Researcher: A tyrosine on a strand is the only aromatic residue of this site on Glr2425, a protein from the Terrabacteria group.

The target sequence is: MTLAVGDIVIARFPEQDPQGHEQEGLRPAVVVGNPEALGKPRFAITVVIPLTSYRSQSWVEASPALYPRLKAGEGLLPQESVALLEQIRALDRSRVVRYLGTLTPRQYKALRSGLKRLLSG

The starting minibinder, 69 residues long, is: MDYSKYINPNWSEEDKAEMRLTIAIKIFFTGTPEQRKDAQEVMDAILAEYPELREGYLRIYERQKAYAQ

The two are predicted to dock like this:
């Protein structure tokens, strides 16, 4: 399975020790980085952002650029979801369980813009 | 698989069309030969009415094709 930026996947996020606020377990995620675009990676790693369900959380409303919303059906997501840009992380590709769908460039735009701001210092 | 639940009636007509287009692509790659023919007609009709959706259509088509057997 070849992953690309904007793909929505189901992935197994490892447990953290010690525990923190990182997402764990079986979660949908957006692929946001393909290391092969920059060279020849040593390991099969993908860069992802986990998604959580949107339930009108106040912290989503307060910081929409950090927590962009995706409508139900975008990327074939079963429900409206929130991207947790601050939880961008590497995952071994073996942790990707299945491909669900792909965001259009328009649907990915808020993630791209937010990530540029987050990572540009 | 029933994809009709993915279309919210409160969305703009363009957003609804984009979702119908996405569903049609999925059916095109996973359906029977008859369903593929029907899905192609749906894709063509939507793109004729909403040519601005072509960029997203091509991306989704490419990704679903690459994933399909």

How do they meet?

Modeller: The binder's first helix and the preceding loop face target Lys71 to Pro78, plus Arg106 and Gln107. Its third helix lies against the target's N-terminus and the stretch from that tyrosine, Tyr99, to Pro105. All structures and binding effects here are computed, with none tested by experiment.

Researcher: What happens with the binder mutations E14K and M19P?

Modeller: Glu14 has no steady partner, while Met19 rests on target Gly73. This mutant is less likely to bind, by the model, so the starting design remains the running best. It cannot be placed reliably on the target. Proline may disrupt the first helix, though the charge reversal could also matter.

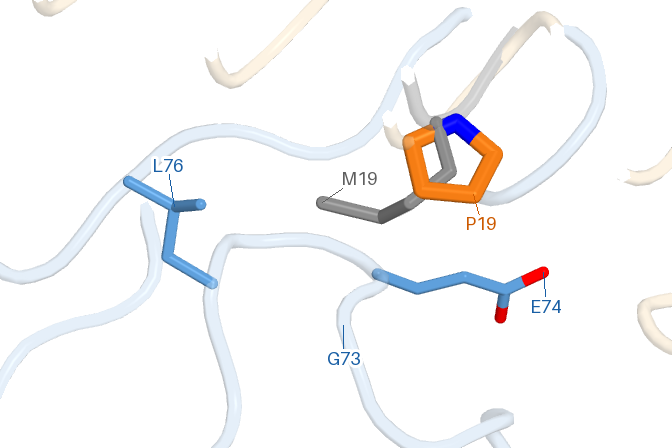
M19P is overlaid on the earlier pose, with the old side chain gray, the new one orange, and target Gly73, Glu74 and Leu76 blue. The close-ups each come from a single predicted structure, whose polar contacts are dashed; the description keeps to bonds found in a majority of the models.

Researcher: And I7V with W11D?

Modeller: Both sit in the binder's loop, where Ile7 makes no lasting contact and Trp11 leans on target Lys71. The model makes binding more likely, and both mutations are kept. Asp11 forms a salt bridge with Lys71, Val7 stays free of the target, and binder Tyr6 gains target Ala72. Charge pairing is a plausible reason, but neither mutation is isolated.

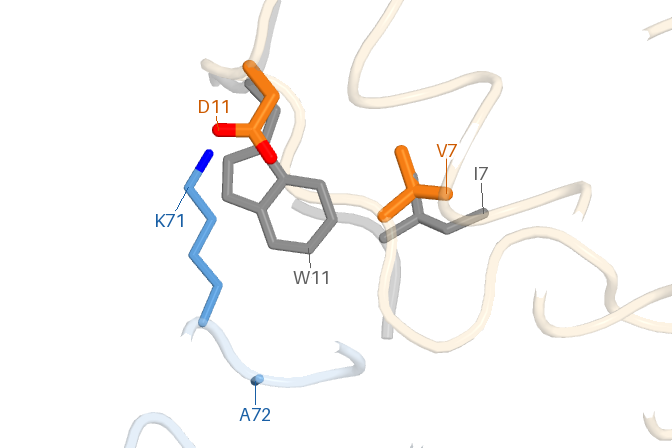
W11D and I7V are shown with target Lys71 and Ala72.

Researcher: What about E18Y and R63I?

Modeller: Glu18, in the first helix, pairs with target Arg106 and hydrogen-bonds to Gln107. Arg63, in the third, pairs with target Asp7, bonds to the Thr2 backbone and touches Ala4 and Thr102. Binding is predicted to be less likely, so neither is kept. The binder shifts, with Tyr18 against target Thr104 and Ile63 against target Met1 and Tyr99. These contacts probably cannot replace the lost salt bridges.

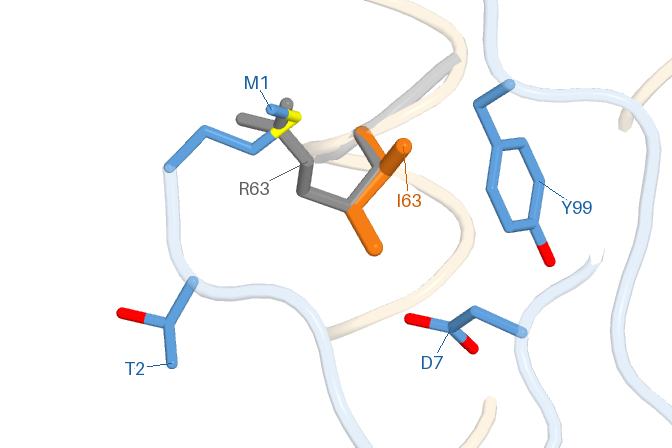
R63I is shown with target Met1, Thr2, Asp7 and Tyr99, the old binder overlaid on the new pose.

Researcher: How do M19I and Y67Q fare?

Modeller: Met19 covers target Gly73 and Glu74. Tyr67, in the third helix, touches target Met1 and Tyr99 and hydrogen-bonds to Asp7. By the model, this mutant is more likely to bind, and it becomes the running best. Ile19 keeps the same partners, while Gln67 retains Tyr99 and bonds to the target's Thr2 backbone. Either that bond or isoleucine's more rigid packing might help.

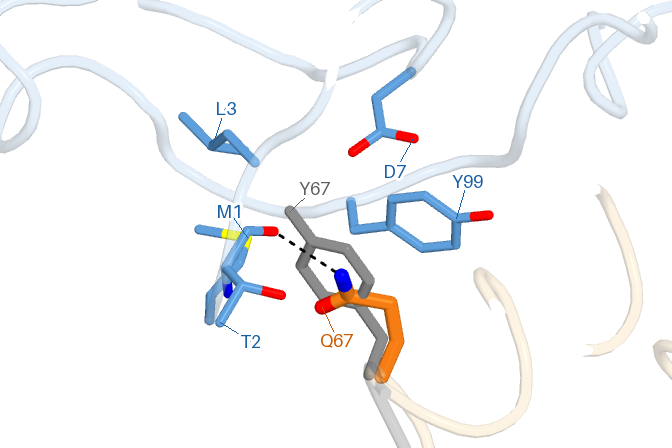
Y67Q appears with target Met1, Thr2, Asp7 and Tyr99.

Researcher: What if E18N comes with the reversal Q67Y?

Modeller: Glu18 now engages target Thr104, Arg106 and Gln107, and Gln67 has target Thr2 and Tyr99. The model finds binding far less likely, and the pair is dropped. Tyr67 regains its former contacts, but Asn18 only grazes Thr104 and Gln107. A shorter, neutral side chain probably serves that patch poorly, although the reversal may contribute.

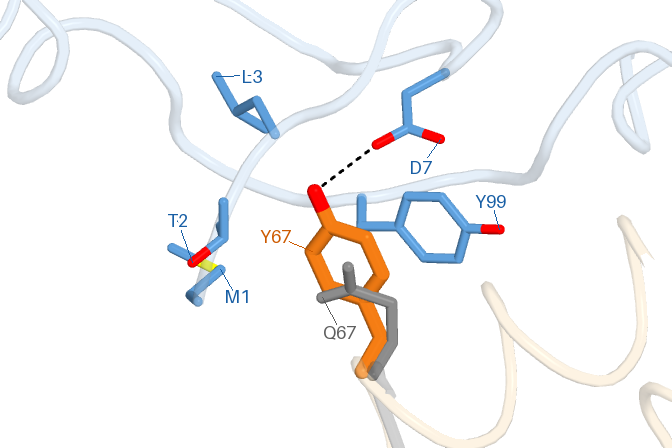
Q67Y appears with target Met1, Thr2, Asp7 and Tyr99.

Researcher: And Y6L with D11M, in the loop?

Modeller: Tyr6 lies across target Gly73, Leu77 and Pro78, and Asp11 pairs with target Lys71. This mutant is far less likely to bind in the prediction and is set aside. No dependable pose emerges. Losing both a broad ring and a charge may loosen the loop's hold.

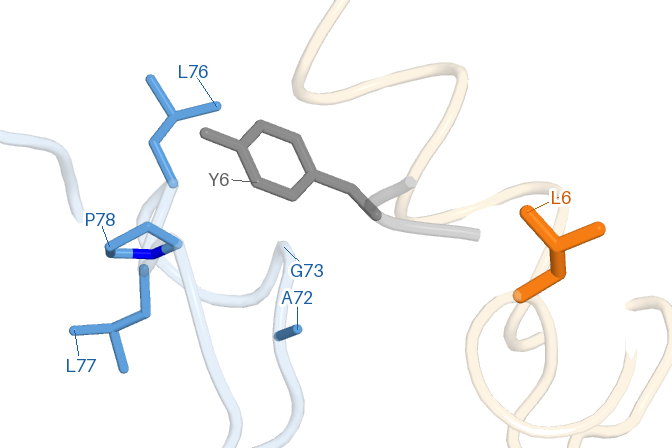
Y6L is overlaid on the earlier pose beside target Gly73, Leu76, Leu77 and Pro78.

Researcher: What do D15E and Q64R do?

Modeller: Asp15, in the first helix, bridges target Lys71 and Arg106, while Gln64, in the third, just brushes target Leu76 and Tyr99. Modelled binding becomes more likely, and both are carried forward. Glu15 pairs with Lys71 alone. Arg64 lies against Tyr99 and hydrogen-bonds to the target's Leu100 backbone, so its longer reach may be useful, though the credit cannot be divided.

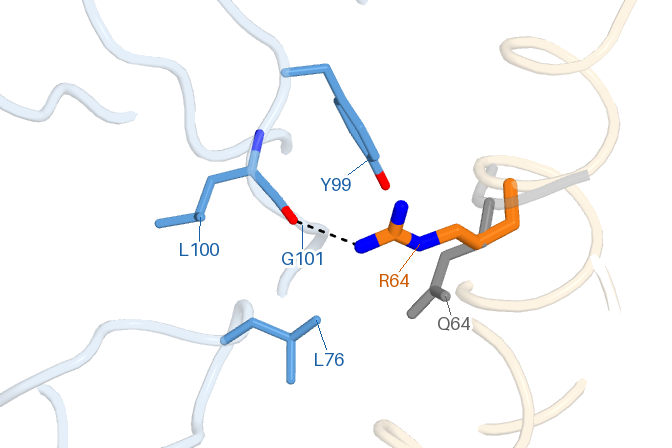
Q64R is shown with target Leu76, Tyr99, Leu100 and Gly101.

Researcher: How about R59N and R63W?

Modeller: Arg59, also in the third helix, bonds to the target's Val5 backbone and touches Pro105. Arg63 holds target Thr2, Ala4, Asp7 and Thr102. The model rates this mutant far less likely to bind, leaving the running best unchanged. Its placement is uncertain. Tryptophan cannot make the Asp7 salt bridge and may be too bulky here.

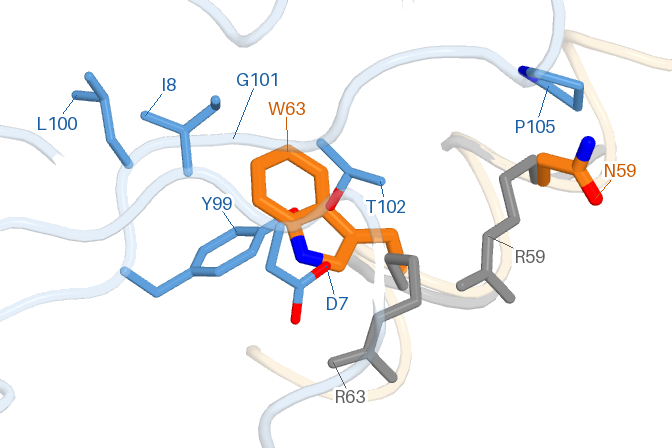
R63W and R59N are overlaid on the earlier pose with target Asp7, Tyr99, Thr102 and Pro105.

Researcher: And S4D, T22S and R59H together?

Modeller: Ser4, in the loop, has no regular partner. Thr22, in the first helix, touches target Leu76, and Arg59 meets target Val5 and Pro105. Binding is more likely, by the model, and all three stay. Asp4 has no partner either, Ser22 scarcely reaches Leu76, and His59 keeps only Pro105. Binder Tyr6 regains target Pro78, but the contacts do not readily explain the gain.

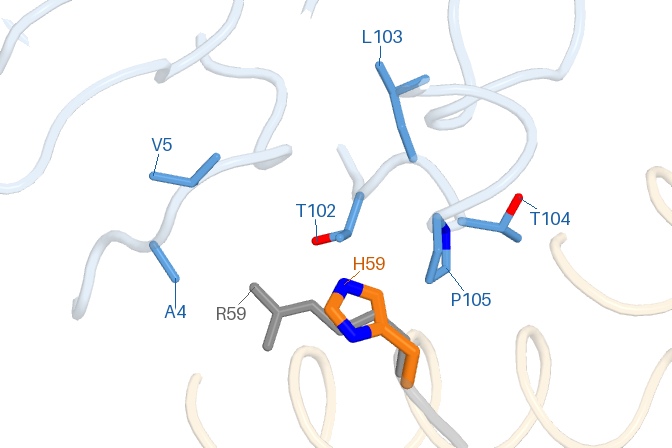
R59H appears with target Val5, Thr104 and Pro105.

Researcher: What comes of D11A with R63L?

Modeller: Asp11 pairs with target Lys71, and Arg63 has its network around target Asp7. Predicted binding is far less likely, and both are discarded. The model settles on no trustworthy pose, plausibly because a salt bridge disappears from each of two separate patches.

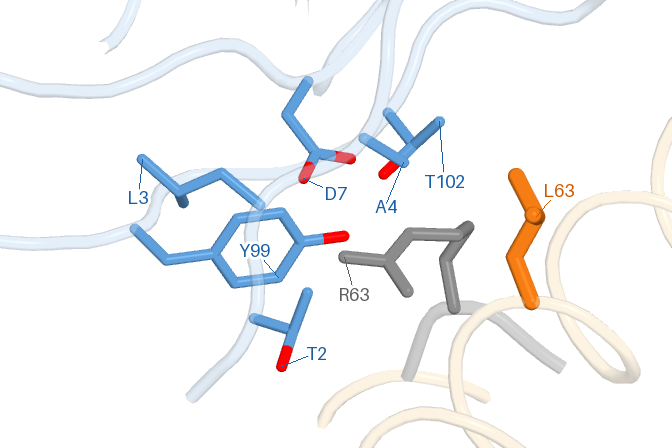
R63L is shown with target Thr2, Ala4, Asp7 and Thr102.

Researcher: And E18Q with H59D?

Modeller: Glu18 engages target Arg106 and Gln107, and His59 rests on target Pro105. This mutant comes out far less likely to bind in the model and is not kept. Gln18 hardly meets the target, Asp59 loses steady contact, and the binder shifts so that its Asp11 and Glu15 leave target Lys71 for Arg106. Glutamine is about glutamate's size, which suggests that charge matters at position 18, though Asp59 may share the blame.

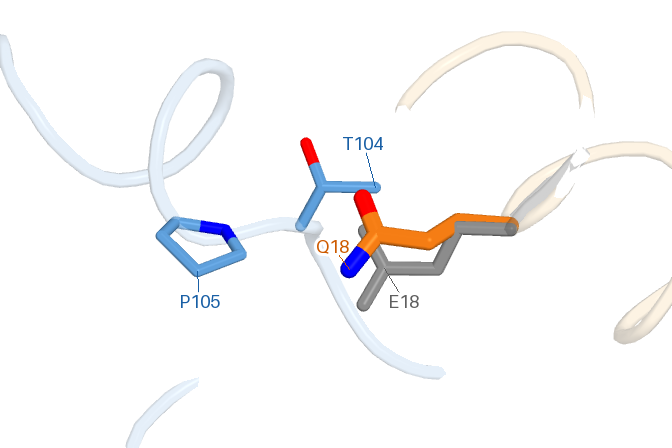
E18Q is shown with target Thr104 and Pro105, the old binder overlaid on the new pose.

Researcher: What about H59Y with R63L?

Modeller: His59 touches target Pro105, and Arg63 links target Thr2 and Asp7. The model judges binding far less likely, so the running best stands. No reliable arrangement is found. Both mutants containing Leu63 behave this way, which points toward the missing arginine without isolating it.

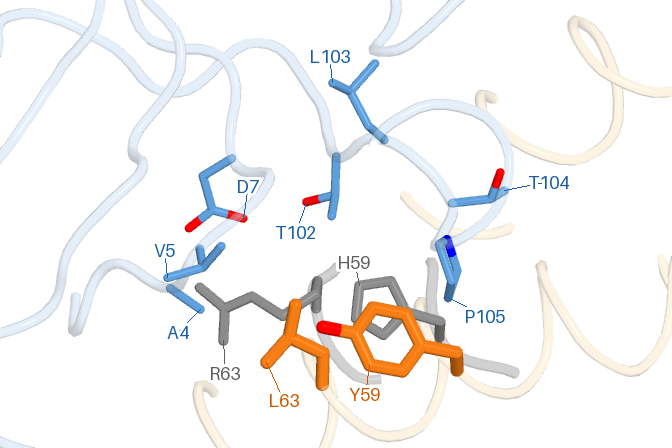
R63L and H59Y appear with target Ala4, Asp7, Thr102 and Pro105.

Researcher: How do D11Y and R63K compare?

Modeller: Asp11 and Arg63 form salt bridges with target Lys71 and Asp7, respectively. The mutant is far less likely to bind, by the model, and is dropped. Tyr11 touches Lys71 and bonds to the target's Ala72 backbone. Lys63 keeps target Asp7 and the Thr2 backbone but trades Ala4 and Thr102 for Tyr99, and binder Gln67 loses its bonds to Thr2. Arginine's branched head may offer more than charge, or losing the Asp11 bridge may be costly.

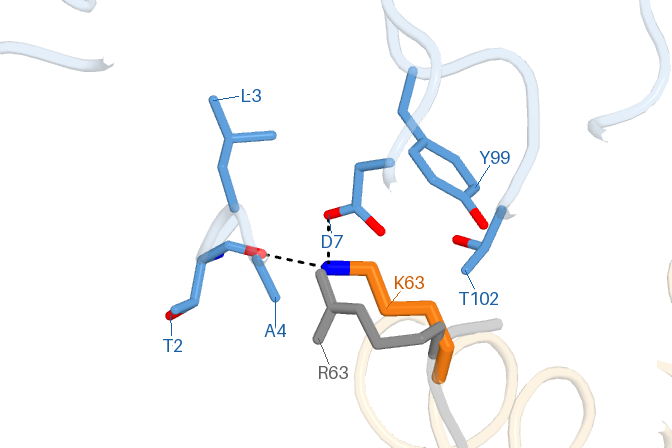
R63K is shown with target Thr2, Ala4, Asp7, Tyr99 and Thr102.

Researcher: And S22D with R63M?

Modeller: Ser22 skims target Leu76, while Arg63 sits among target Thr2, Ala4, Asp7 and Thr102. Binding is computed to be far less likely, and neither is retained. Asp22 presses against Leu76, Met63 meets target Met1 and Tyr99, and the pose shifts. A charge beside leucine and the loss of Asp7's partner could both hurt.

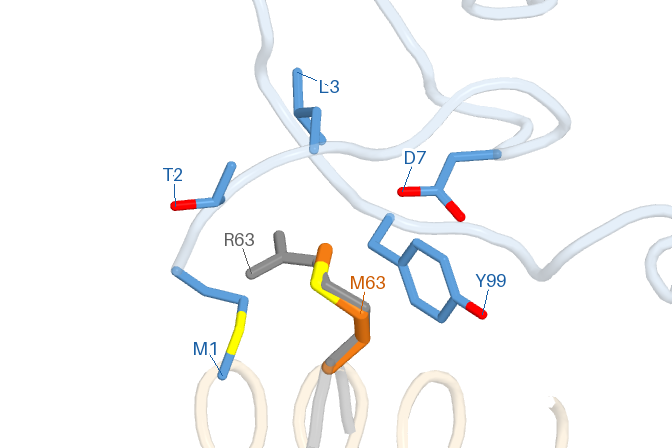
R63M appears with target Met1, Thr2, Asp7 and Tyr99, the old binder overlaid on the new pose.

Researcher: What happens with I60N and Q67M?

Modeller: Ile60, in the third helix, rests on target Thr104. Gln67 bonds to target Thr2 and touches Tyr99. By the model, this mutant is about as likely to bind as the running best, which stays. Asn60 hydrogen-bonds to the target's Thr102 backbone, and Met67 lies against target Met1 and Tyr99. New contacts may offset the lost ones, so Gln67's bonds appear replaceable.

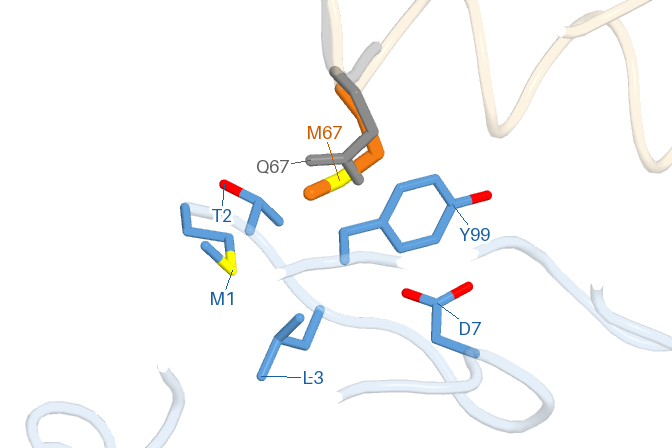
Q67M is shown with target Met1, Thr2 and Tyr99.

Researcher: And G56Q with I60Q?

Modeller: Gly56, a helical turn from Ile60, lightly touches target Thr104 and Pro105, and Ile60 also meets Thr104. The prediction is that binding is far less likely, and both are rejected. The glutamines make only glancing contacts, and the binder loses both salt bridges to target Lys71. There may be little room for a side chain at position 56.

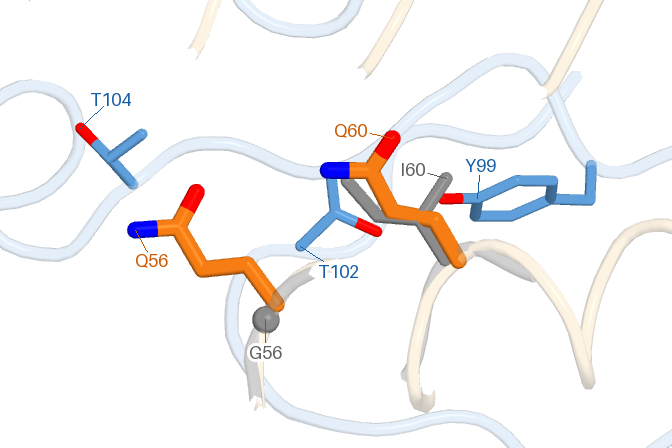
I60Q and G56Q appear with target Tyr99, Thr102 and Thr104, the old binder overlaid on the new pose.

Researcher: What about the reversals H59R and R64Q?

Modeller: His59 contacts target Pro105, and Arg64 contacts target Tyr99 and the Leu100 backbone. The modelled likelihood of binding is essentially unchanged, and the running best is retained. Arg59 recovers its bond to target Val5, while Gln64 keeps Tyr99 but loses Leu100. One backbone bond may compensate for the other, or neither may matter much.

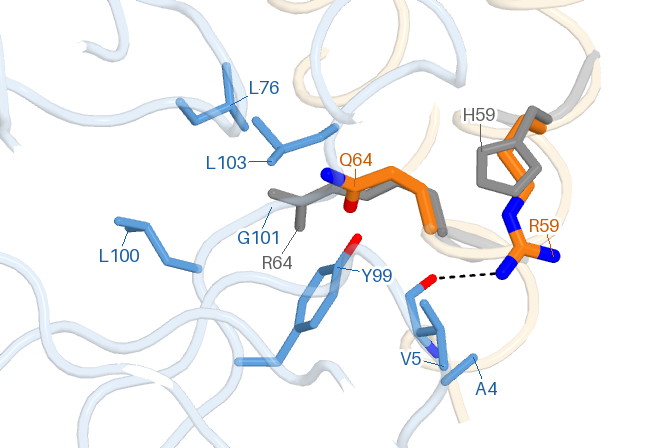
H59R and R64Q are shown with target Val5, Tyr99 and Leu100.

Researcher: And E15H with Y50F?

Modeller: Glu15 pairs with target Lys71, and Tyr50, in a binder loop, has no stable target contact. This mutant is more likely to bind, by the model, and becomes the running best. His15 lies against Lys71 and hydrogen-bonds to target Glu74, while binder Glu14 gains a salt bridge with target Arg106. Phe50 stays out of the interface, making His15 the likelier cause, though an effect through the binder's fold is possible.

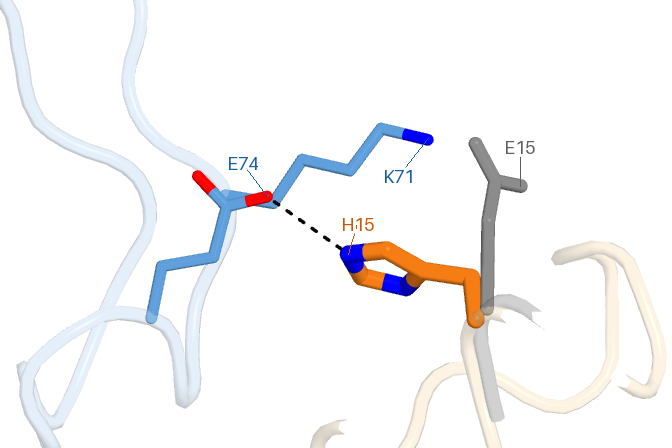
E15H appears with target Lys71 and Glu74.

Researcher: Which design is best overall?

Modeller: That one, which the model finds far more likely to bind than the start, with a confidently predicted interface. It carries S4D, I7V, W11D, D15H, M19I, T22S, Y50F, R59H, Q64R and Y67Q.

Its sequence is: MDYDKYVNPNDSEEHKAEIRLSIAIKIFFTGTPEQRKDAQEVMDAILAEFPELREGYLHIYERRKAQAQ

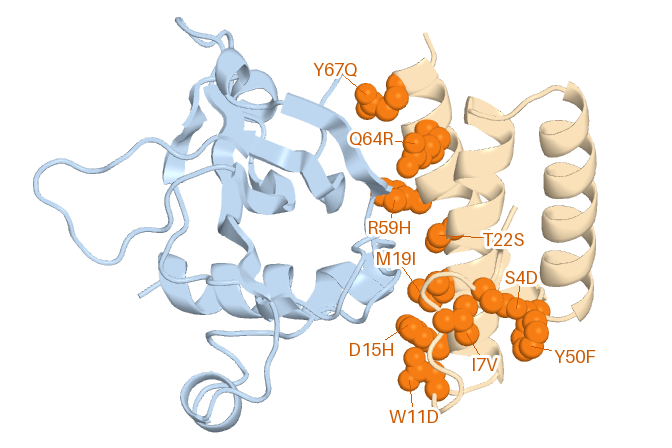
The final complex shows the target in pale blue and the binder in pale orange, with side chains that differ from the start as orange spheres.

Researcher: So what does this target want from a binder?

Modeller: The mutations come in groups, so individual roles are inferred. The predictions favor three charge pairs: binder Arg63 with target Asp7, binder Glu18 with target Arg106, and binder Asp11 with target Lys71. Every mutant replacing one of these is predicted less likely to bind, even with lysine at 63 or glutamine at 18.

Along the target's Lys71 to Pro78 loop, they favor the binder's aromatic Tyr6, hydrogen-bonding His15 and hydrophobic Ile19. The third helix allows some choice in the combinations seen: histidine or arginine at 59, isoleucine or asparagine at 60, arginine or glutamine at 64, and glutamine or methionine at 67. The predictions argue against hydrophobic residues at binder position 63 and neutral ones at 18, and more tentatively against proline at 19, aspartate at 22 or 59, and added bulk at 56.